The surface this nanobody covers has two parts: a helical face where charged side chains mix with a few uncharged ones, and a neighboring pair of strands joined by a loop. It belongs to a Bacteroidota protein containing an HxlR-type helix-turn-helix domain.

Target sequence: MSRIKETSTNFENKNFILSECNETFAISVIRGQWTLLLCCQISLGKKRFSELRTAIPNITDRMLAHELKRMEQNKLITRTVYKEVPLRVEYELTSIAKELIPILEELGAWGKRHRGEIAHNQMSK

Starting nanobody: QVQLVESGGGLVQAGGSLRLSCAASGFDLDPYDSAWYRQAPGKEREWVAAIDGDGDETKYADSVKGRFTISRDNAKNTVYLQMNSLKPEDTAVYYCYVESSDGYWGQGTQVTVSA

The structures and effects described here come from computational prediction, not measurement, and real binding may differ. Residues are numbered sequentially along each chain, without an antibody numbering scheme. Each variant is built on and compared with the template, meaning the best design so far.

## P31D/Y32V

In the binder's CDR1, Pro31 rests against the target's Asp61, while Tyr32 hydrogen-bonds to Asp61 and packs against both it and Phe49. With P31D/Y32V, the binder's predicted hold on the target loosens sharply, and no reliable pose emerges. Aspartate may be repelled by Asp61, and valine cannot supply tyrosine's hydrogen bond, but either mutation could be responsible.

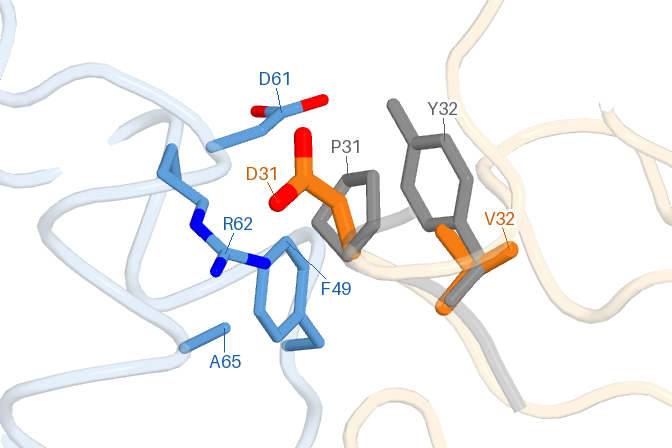
P31D/Y32V laid onto the template's pose near target Phe49, Asp61, Arg62 and Ala65, with old side chains gray, new ones orange and target residues blue. The close-ups each come from a single predicted structure, whose polar contacts are dashed; some don't hold up in repeat predictions, and the text doesn't count them.

## D33E/Y97L

The binder's Asp33, in CDR1, forms a salt bridge with target Arg79, and Tyr97, in CDR3, lies against Pro86 and Leu87 of the target loop. Computationally, D33E/Y97L binds far less favorably than the template. Its placement is too uncertain to read contacts from. The longer acid might misalign the salt bridge, or leucine might cover the loop less well than a flat ring.

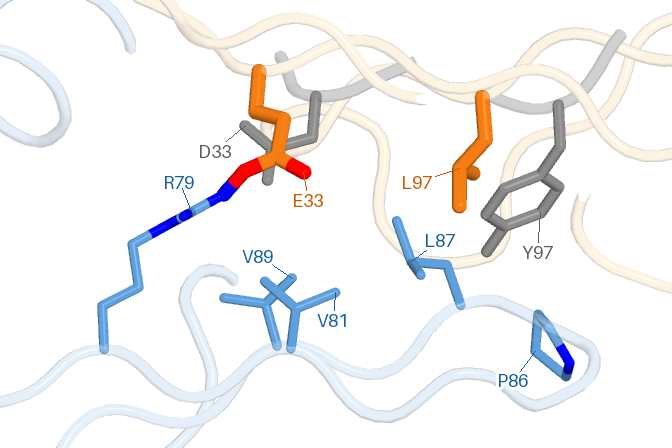
D33E/Y97L with target Arg79, Pro86 and Leu87.

## E99F/S101N

Both mutations fall in CDR3, where Glu99 pairs with target Arg48 and Ser101 grazes Phe49 and Ser50. The variant's predicted grip is looser than before, with no dependable pose. Trading an acid for a bulky ring beside an arginine is a plausible cost, though the asparagine may contribute.

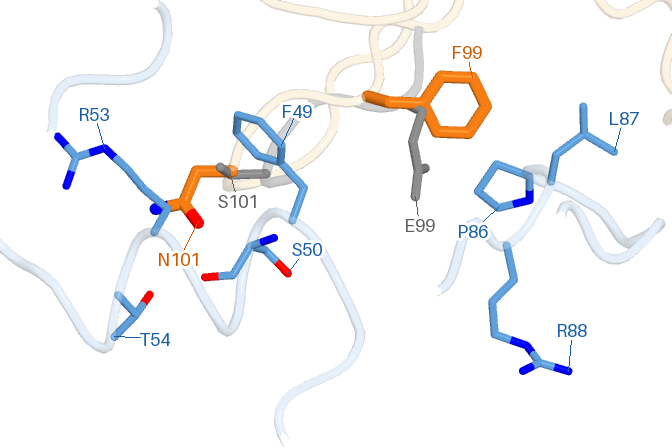
E99F/S101N with target Phe49, Ser50, Arg53 and Leu87.

## A35L

Ala35 in CDR1 only brushes the target's Leu87. Compared with the template, A35L shows a predicted loss of affinity. The binder has no clear placement, so the cause is a guess: there may be little room for a larger side chain here.

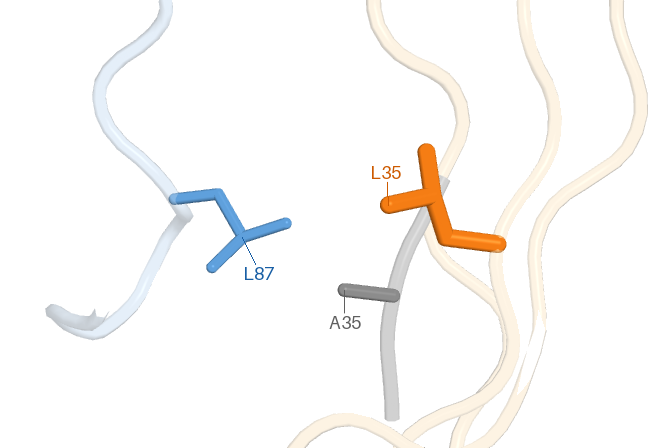
A35L beside target Leu87.

## P31S

This mutation replaces only the CDR1 proline that sits against target Asp61. In silico, P31S should lower affinity, and it yields no trustworthy pose. Proline offers a small nonpolar surface and restrains the backbone, and serine probably gives up both benefits.

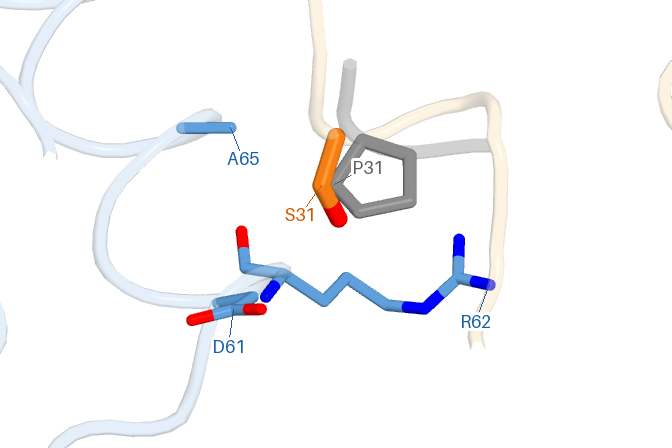
P31S with target Asp61, Arg62 and Ala65.

## E57D/S101I

Glu57 in CDR2 forms a salt bridge with target Arg79, while Ser101 in CDR3 lightly touches Phe49 and Ser50. The computed verdict on E57D/S101I is a gain, and it becomes the template. Asp57 keeps the salt bridge, and Ile101 just skims Ser50. A shorter acid may pair with less loss of flexibility, and isoleucine brings nonpolar surface, but the contacts change too little to credit either.

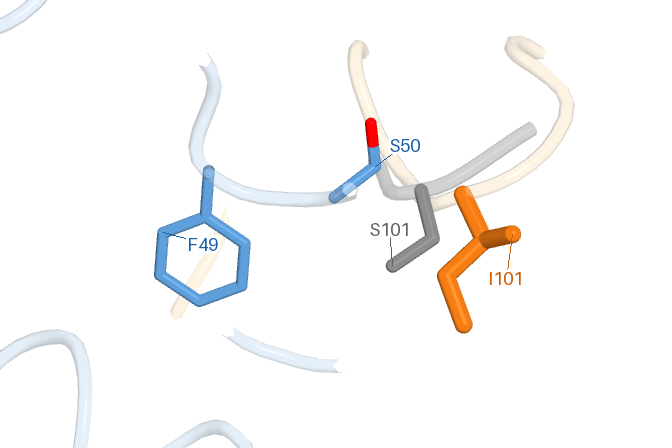
S101I near target Phe49 and Ser50.

## A35F/Y97V

In the new template, the binder's Ala35 packs against target Leu87, and Tyr97 against Pro86 and Leu87. With A35F/Y97V, the modelled hold weakens greatly, leaving no convincing pose. Phenylalanine may crowd position 35, as leucine seemed to, while valine may leave the loop poorly covered.

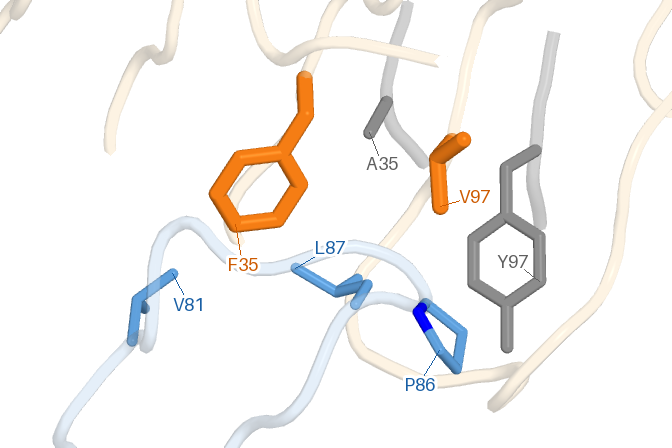
A35F/Y97V with target Val81, Pro86 and Leu87.

## D30L/Y97P

Asp30 in CDR1 makes a salt bridge with target Arg62, and Tyr97 supports the target loop. The D30L/Y97P binder is computed to bind much less favorably than the template and cannot be placed with confidence. Leucine removes a charge pair, and proline removes a ring while possibly distorting the strand leading into CDR3. Their effects cannot be separated.

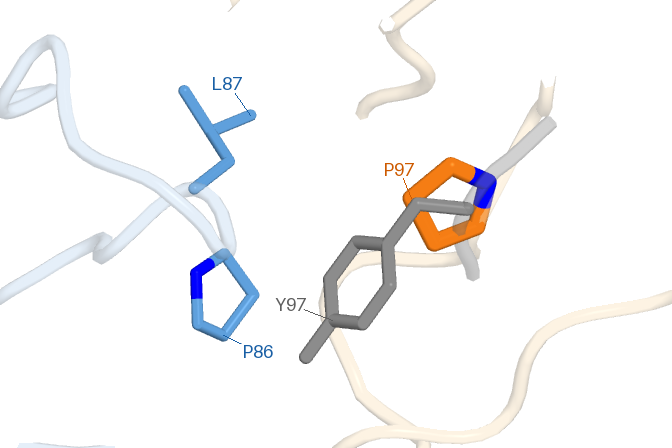
Y97P beside target Pro86 and Leu87.

## E99D

This mutation shortens CDR3's Glu99, the partner of target Arg48, by one methylene group. The variant's predicted grip is tighter than before, so Asp99 is carried forward. It makes the same salt bridge, and the contacts alone do not explain the gain. A compact side chain may simply fit this spot better.

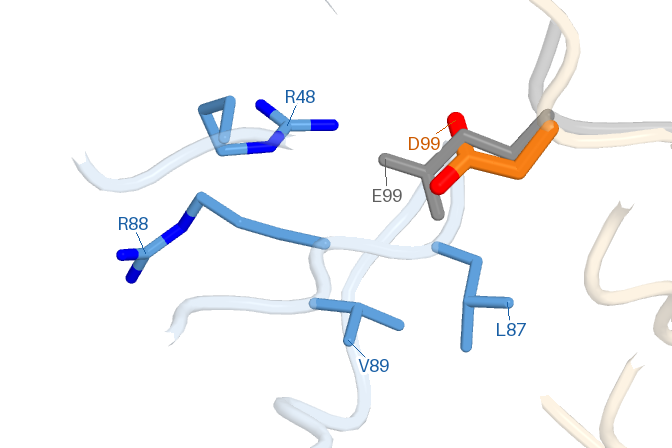
E99D with target Arg48, Leu87, Arg88 and Val89.

## D52S

Asp52 is one of three CDR2 aspartates, alongside Asp54 and Asp56, that pair with target Lys69. Relative to the template, D52S shows a predicted gain in affinity and is kept. Ser52 gives up the salt bridge and makes only glancing contact with Arg79. Three acids may be more than one lysine can balance, so removing one could ease repulsion within the binder's loop.

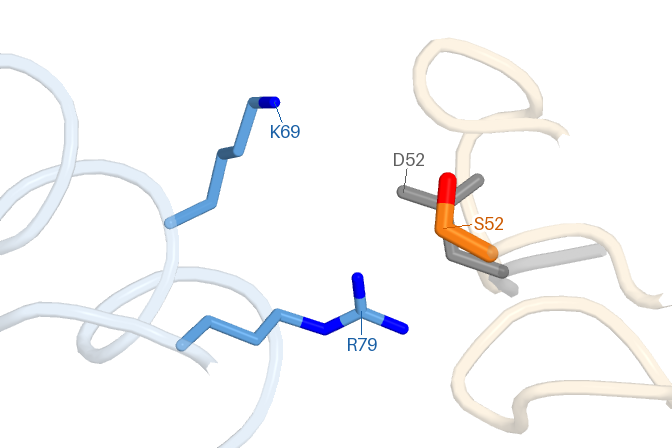
D52S with target Lys69 and Arg79.

## I101K

By now, CDR3's Ile101 packs against the target's Phe49, Ser50 and Arg53. In silico, I101K should leave affinity about the same, and the template stays. Lys101 merely brushes Ser50 and Thr54, and the binder's Asp30 stops packing against Arg62. Losing these contacts at no clear cost suggests that isoleucine's packing is not essential.

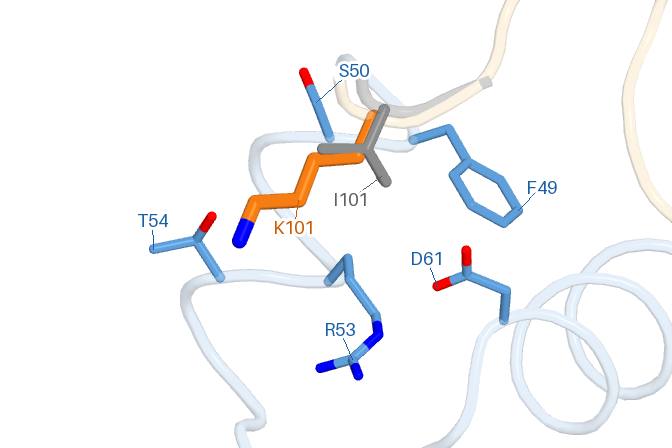
I101K with target Phe49, Ser50, Arg53 and Thr54.

## Y32G/S34L

In CDR1, Tyr32 packs against and hydrogen-bonds to target Asp61, whereas Ser34 hardly reaches Leu87. The predicted verdict on Y32G/S34L is a heavy loss, with no credible pose. Glycine removes the entire tyrosine side chain and makes the backbone more flexible. That is the likelier cause, although leucine may also fit badly.

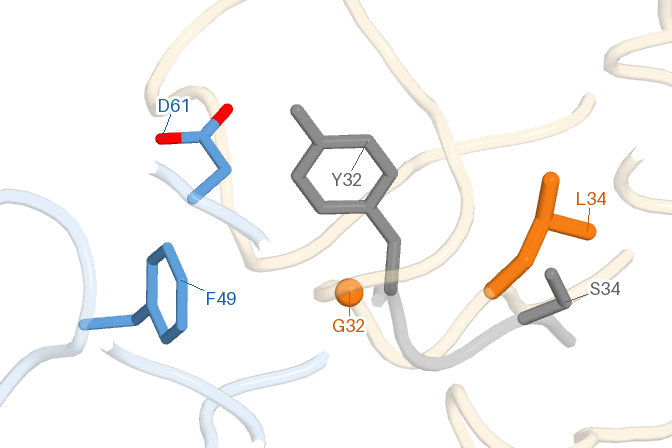
Y32G/S34L near target Phe49 and Asp61.

## Y97N

Here the CDR3 tyrosine against target Pro86 and Leu87 changes on its own. With Y97N, the predicted hold loosens. Asn97 still touches Pro86 and hydrogen-bonds to the Leu87 backbone, but no longer packs against that leucine.

Contacts shift elsewhere too. The binder's Pro31 and Tyr32 gain packing on Phe49, and Asp33 on Val89. Meanwhile, Asp28 loses a salt bridge to Arg62, Asp30 its packing on Arg62, and Tyr32 its packing on Asp61. The ring may help seat the whole binder in a way one hydrogen bond cannot.

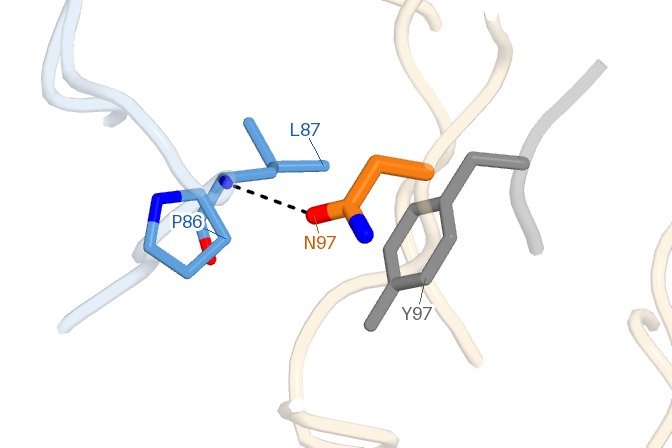
Y97N beside target Pro86 and Leu87.

## Y97W/D99I

Tyr97 lies on target Pro86 and Leu87, while its CDR3 neighbor Asp99 now only grazes Leu87 and Val89. Computationally, Y97W/D99I binds far less favorably than the template, and its pose is unresolved. Tryptophan may be too large despite being aromatic, or isoleucine may suit position 99 poorly. The pair does not tell us which.

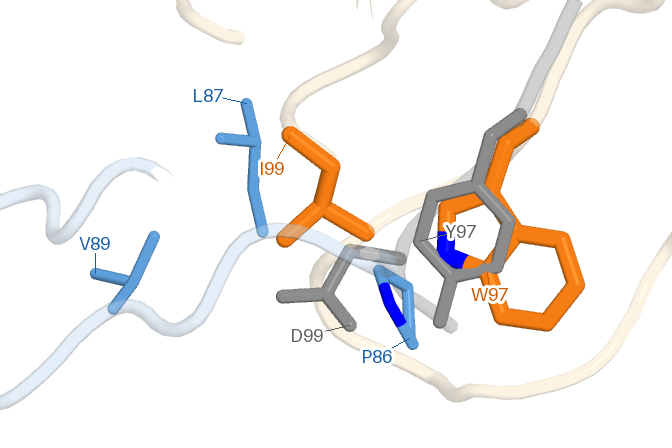
Y97W/D99I with target Pro86, Leu87 and Val89.

## D99N/I101R

This CDR3 pair replaces Asp99, lightly touching target Leu87 and Val89, and Ile101, packed against Phe49, Ser50 and Arg53. The variant's expected grip is neither clearly tighter nor looser, so it is not adopted.

Asn99 keeps the light contacts. Arg101 packs against Phe49 and Arg53 and forms a salt bridge with Asp61, while the binder's Tyr32 gains contact with Phe49. However, Arg101 also brings its positive charge close to Arg53, so attraction and repulsion may cancel.

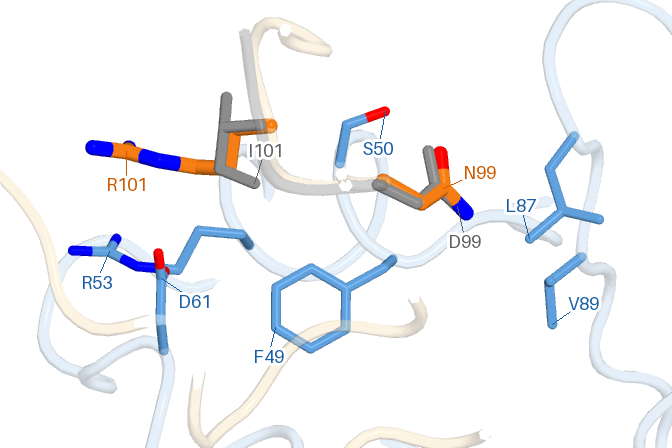
D99N/I101R with target Phe49, Arg53, Asp61, Leu87 and Val89.

## S34E

Ser34 in CDR1 has only a marginal contact with target Leu87. Against the template, S34E shows essentially no change in predicted affinity and is set aside. Glu34 finds no lasting partner on the target. The binder's Ala35 gains packing on Leu87, and Asp30 loses packing on Arg62. The side chain at 34 probably contributes little to the interface.

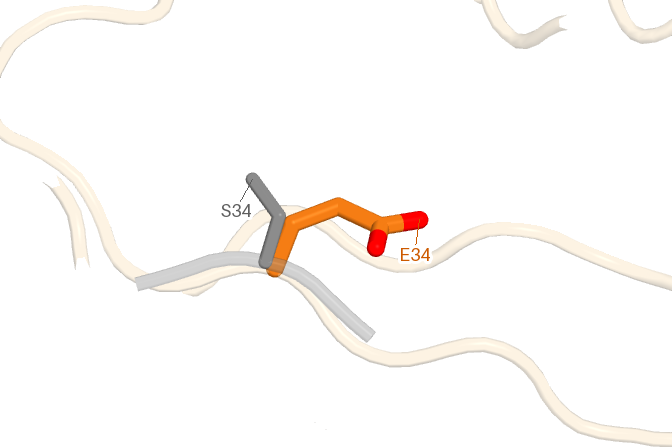
S34E, with no target residue close enough to be drawn.

## Y32I

This mutation isolates Tyr32, the CDR1 residue that packs against and hydrogen-bonds to target Asp61. In silico, Y32I should lower affinity steeply. Ile32 makes no stable contact, and packing also disappears between binder Asp30 and target Arg62, Lys59 and Val81, and Ile101 and Phe49. Nonpolar bulk alone appears insufficient. Tyrosine's reach and hydroxyl likely anchor this region, consistent with the losses in the variants carrying valine or glycine here.

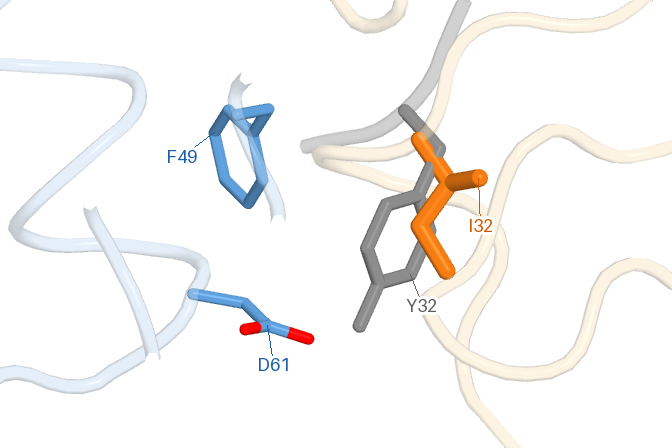
Y32I near target Phe49 and Asp61.

## D28P/L29I

In CDR1, Asp28 forms a salt bridge with target Arg62, and Leu29 has no persistent target contact. The computed verdict on D28P/L29I is a gain, and both mutations are kept. Neither new residue touches the target steadily. The binder's Pro31 gains packing on Ala65, while Asp30 loses packing on Arg62 but retains its salt bridge. The benefit may come from reshaping or stiffening CDR1, though neither mutation can be credited alone.

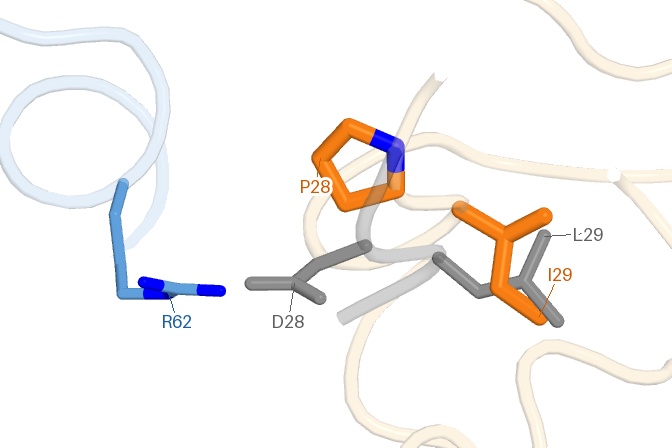
D28P/L29I near target Arg62.

## What this target wants

The best design combines D28P, L29I, D52S, E57D, E99D and S101I. It is predicted to bind far better than the starting nanobody, with a confidently modelled interface.

Final nanobody: QVQLVESGGGLVQAGGSLRLSCAASGFPIDPYDSAWYRQAPGKEREWVAAISGDGDDTKYADSVKGRFTISRDNAKNTVYLQMNSLKPEDTAVYYCYVDSIDGYWGQGTQVTVSA

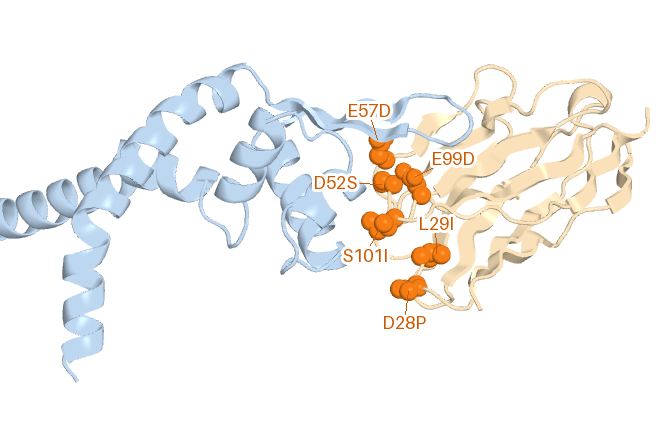
The final complex, with the target pale blue, the binder pale orange and side chains that differ from the start shown as orange spheres.

On the helical face, the predictions favor keeping the binder's Pro31 against Asp61, Arg62 and Ala65, and Tyr32 hydrogen-bonded to Asp61. At the target loop, they favor Tyr97 against Pro86 and Leu87. Every variant that replaces one of these three fares worse. Framework residues Tyr37, Arg45, Trp47 and Trp105 also engage the loop, with Tyr37 hydrogen-bonding to its backbone, though none was varied.

The target's basic residues are met by binder acids: Asp30 for Arg62, Asp33 and Asp57 for Arg79, and Asp54 and Asp56 for Lys69. Yet more salt bridges are not always better, since the predictions favor serine at 52 and a CDR1 carrying Pro28 and Ile29. They prefer aspartate to glutamate at 99, while positions 34 and 101 tolerate some variation.

The changes to avoid, by these predictions, are replacing Pro31 or either of the tyrosines at 32 and 97, enlarging Ala35, and possibly placing a bulky nonpolar side chain at 99.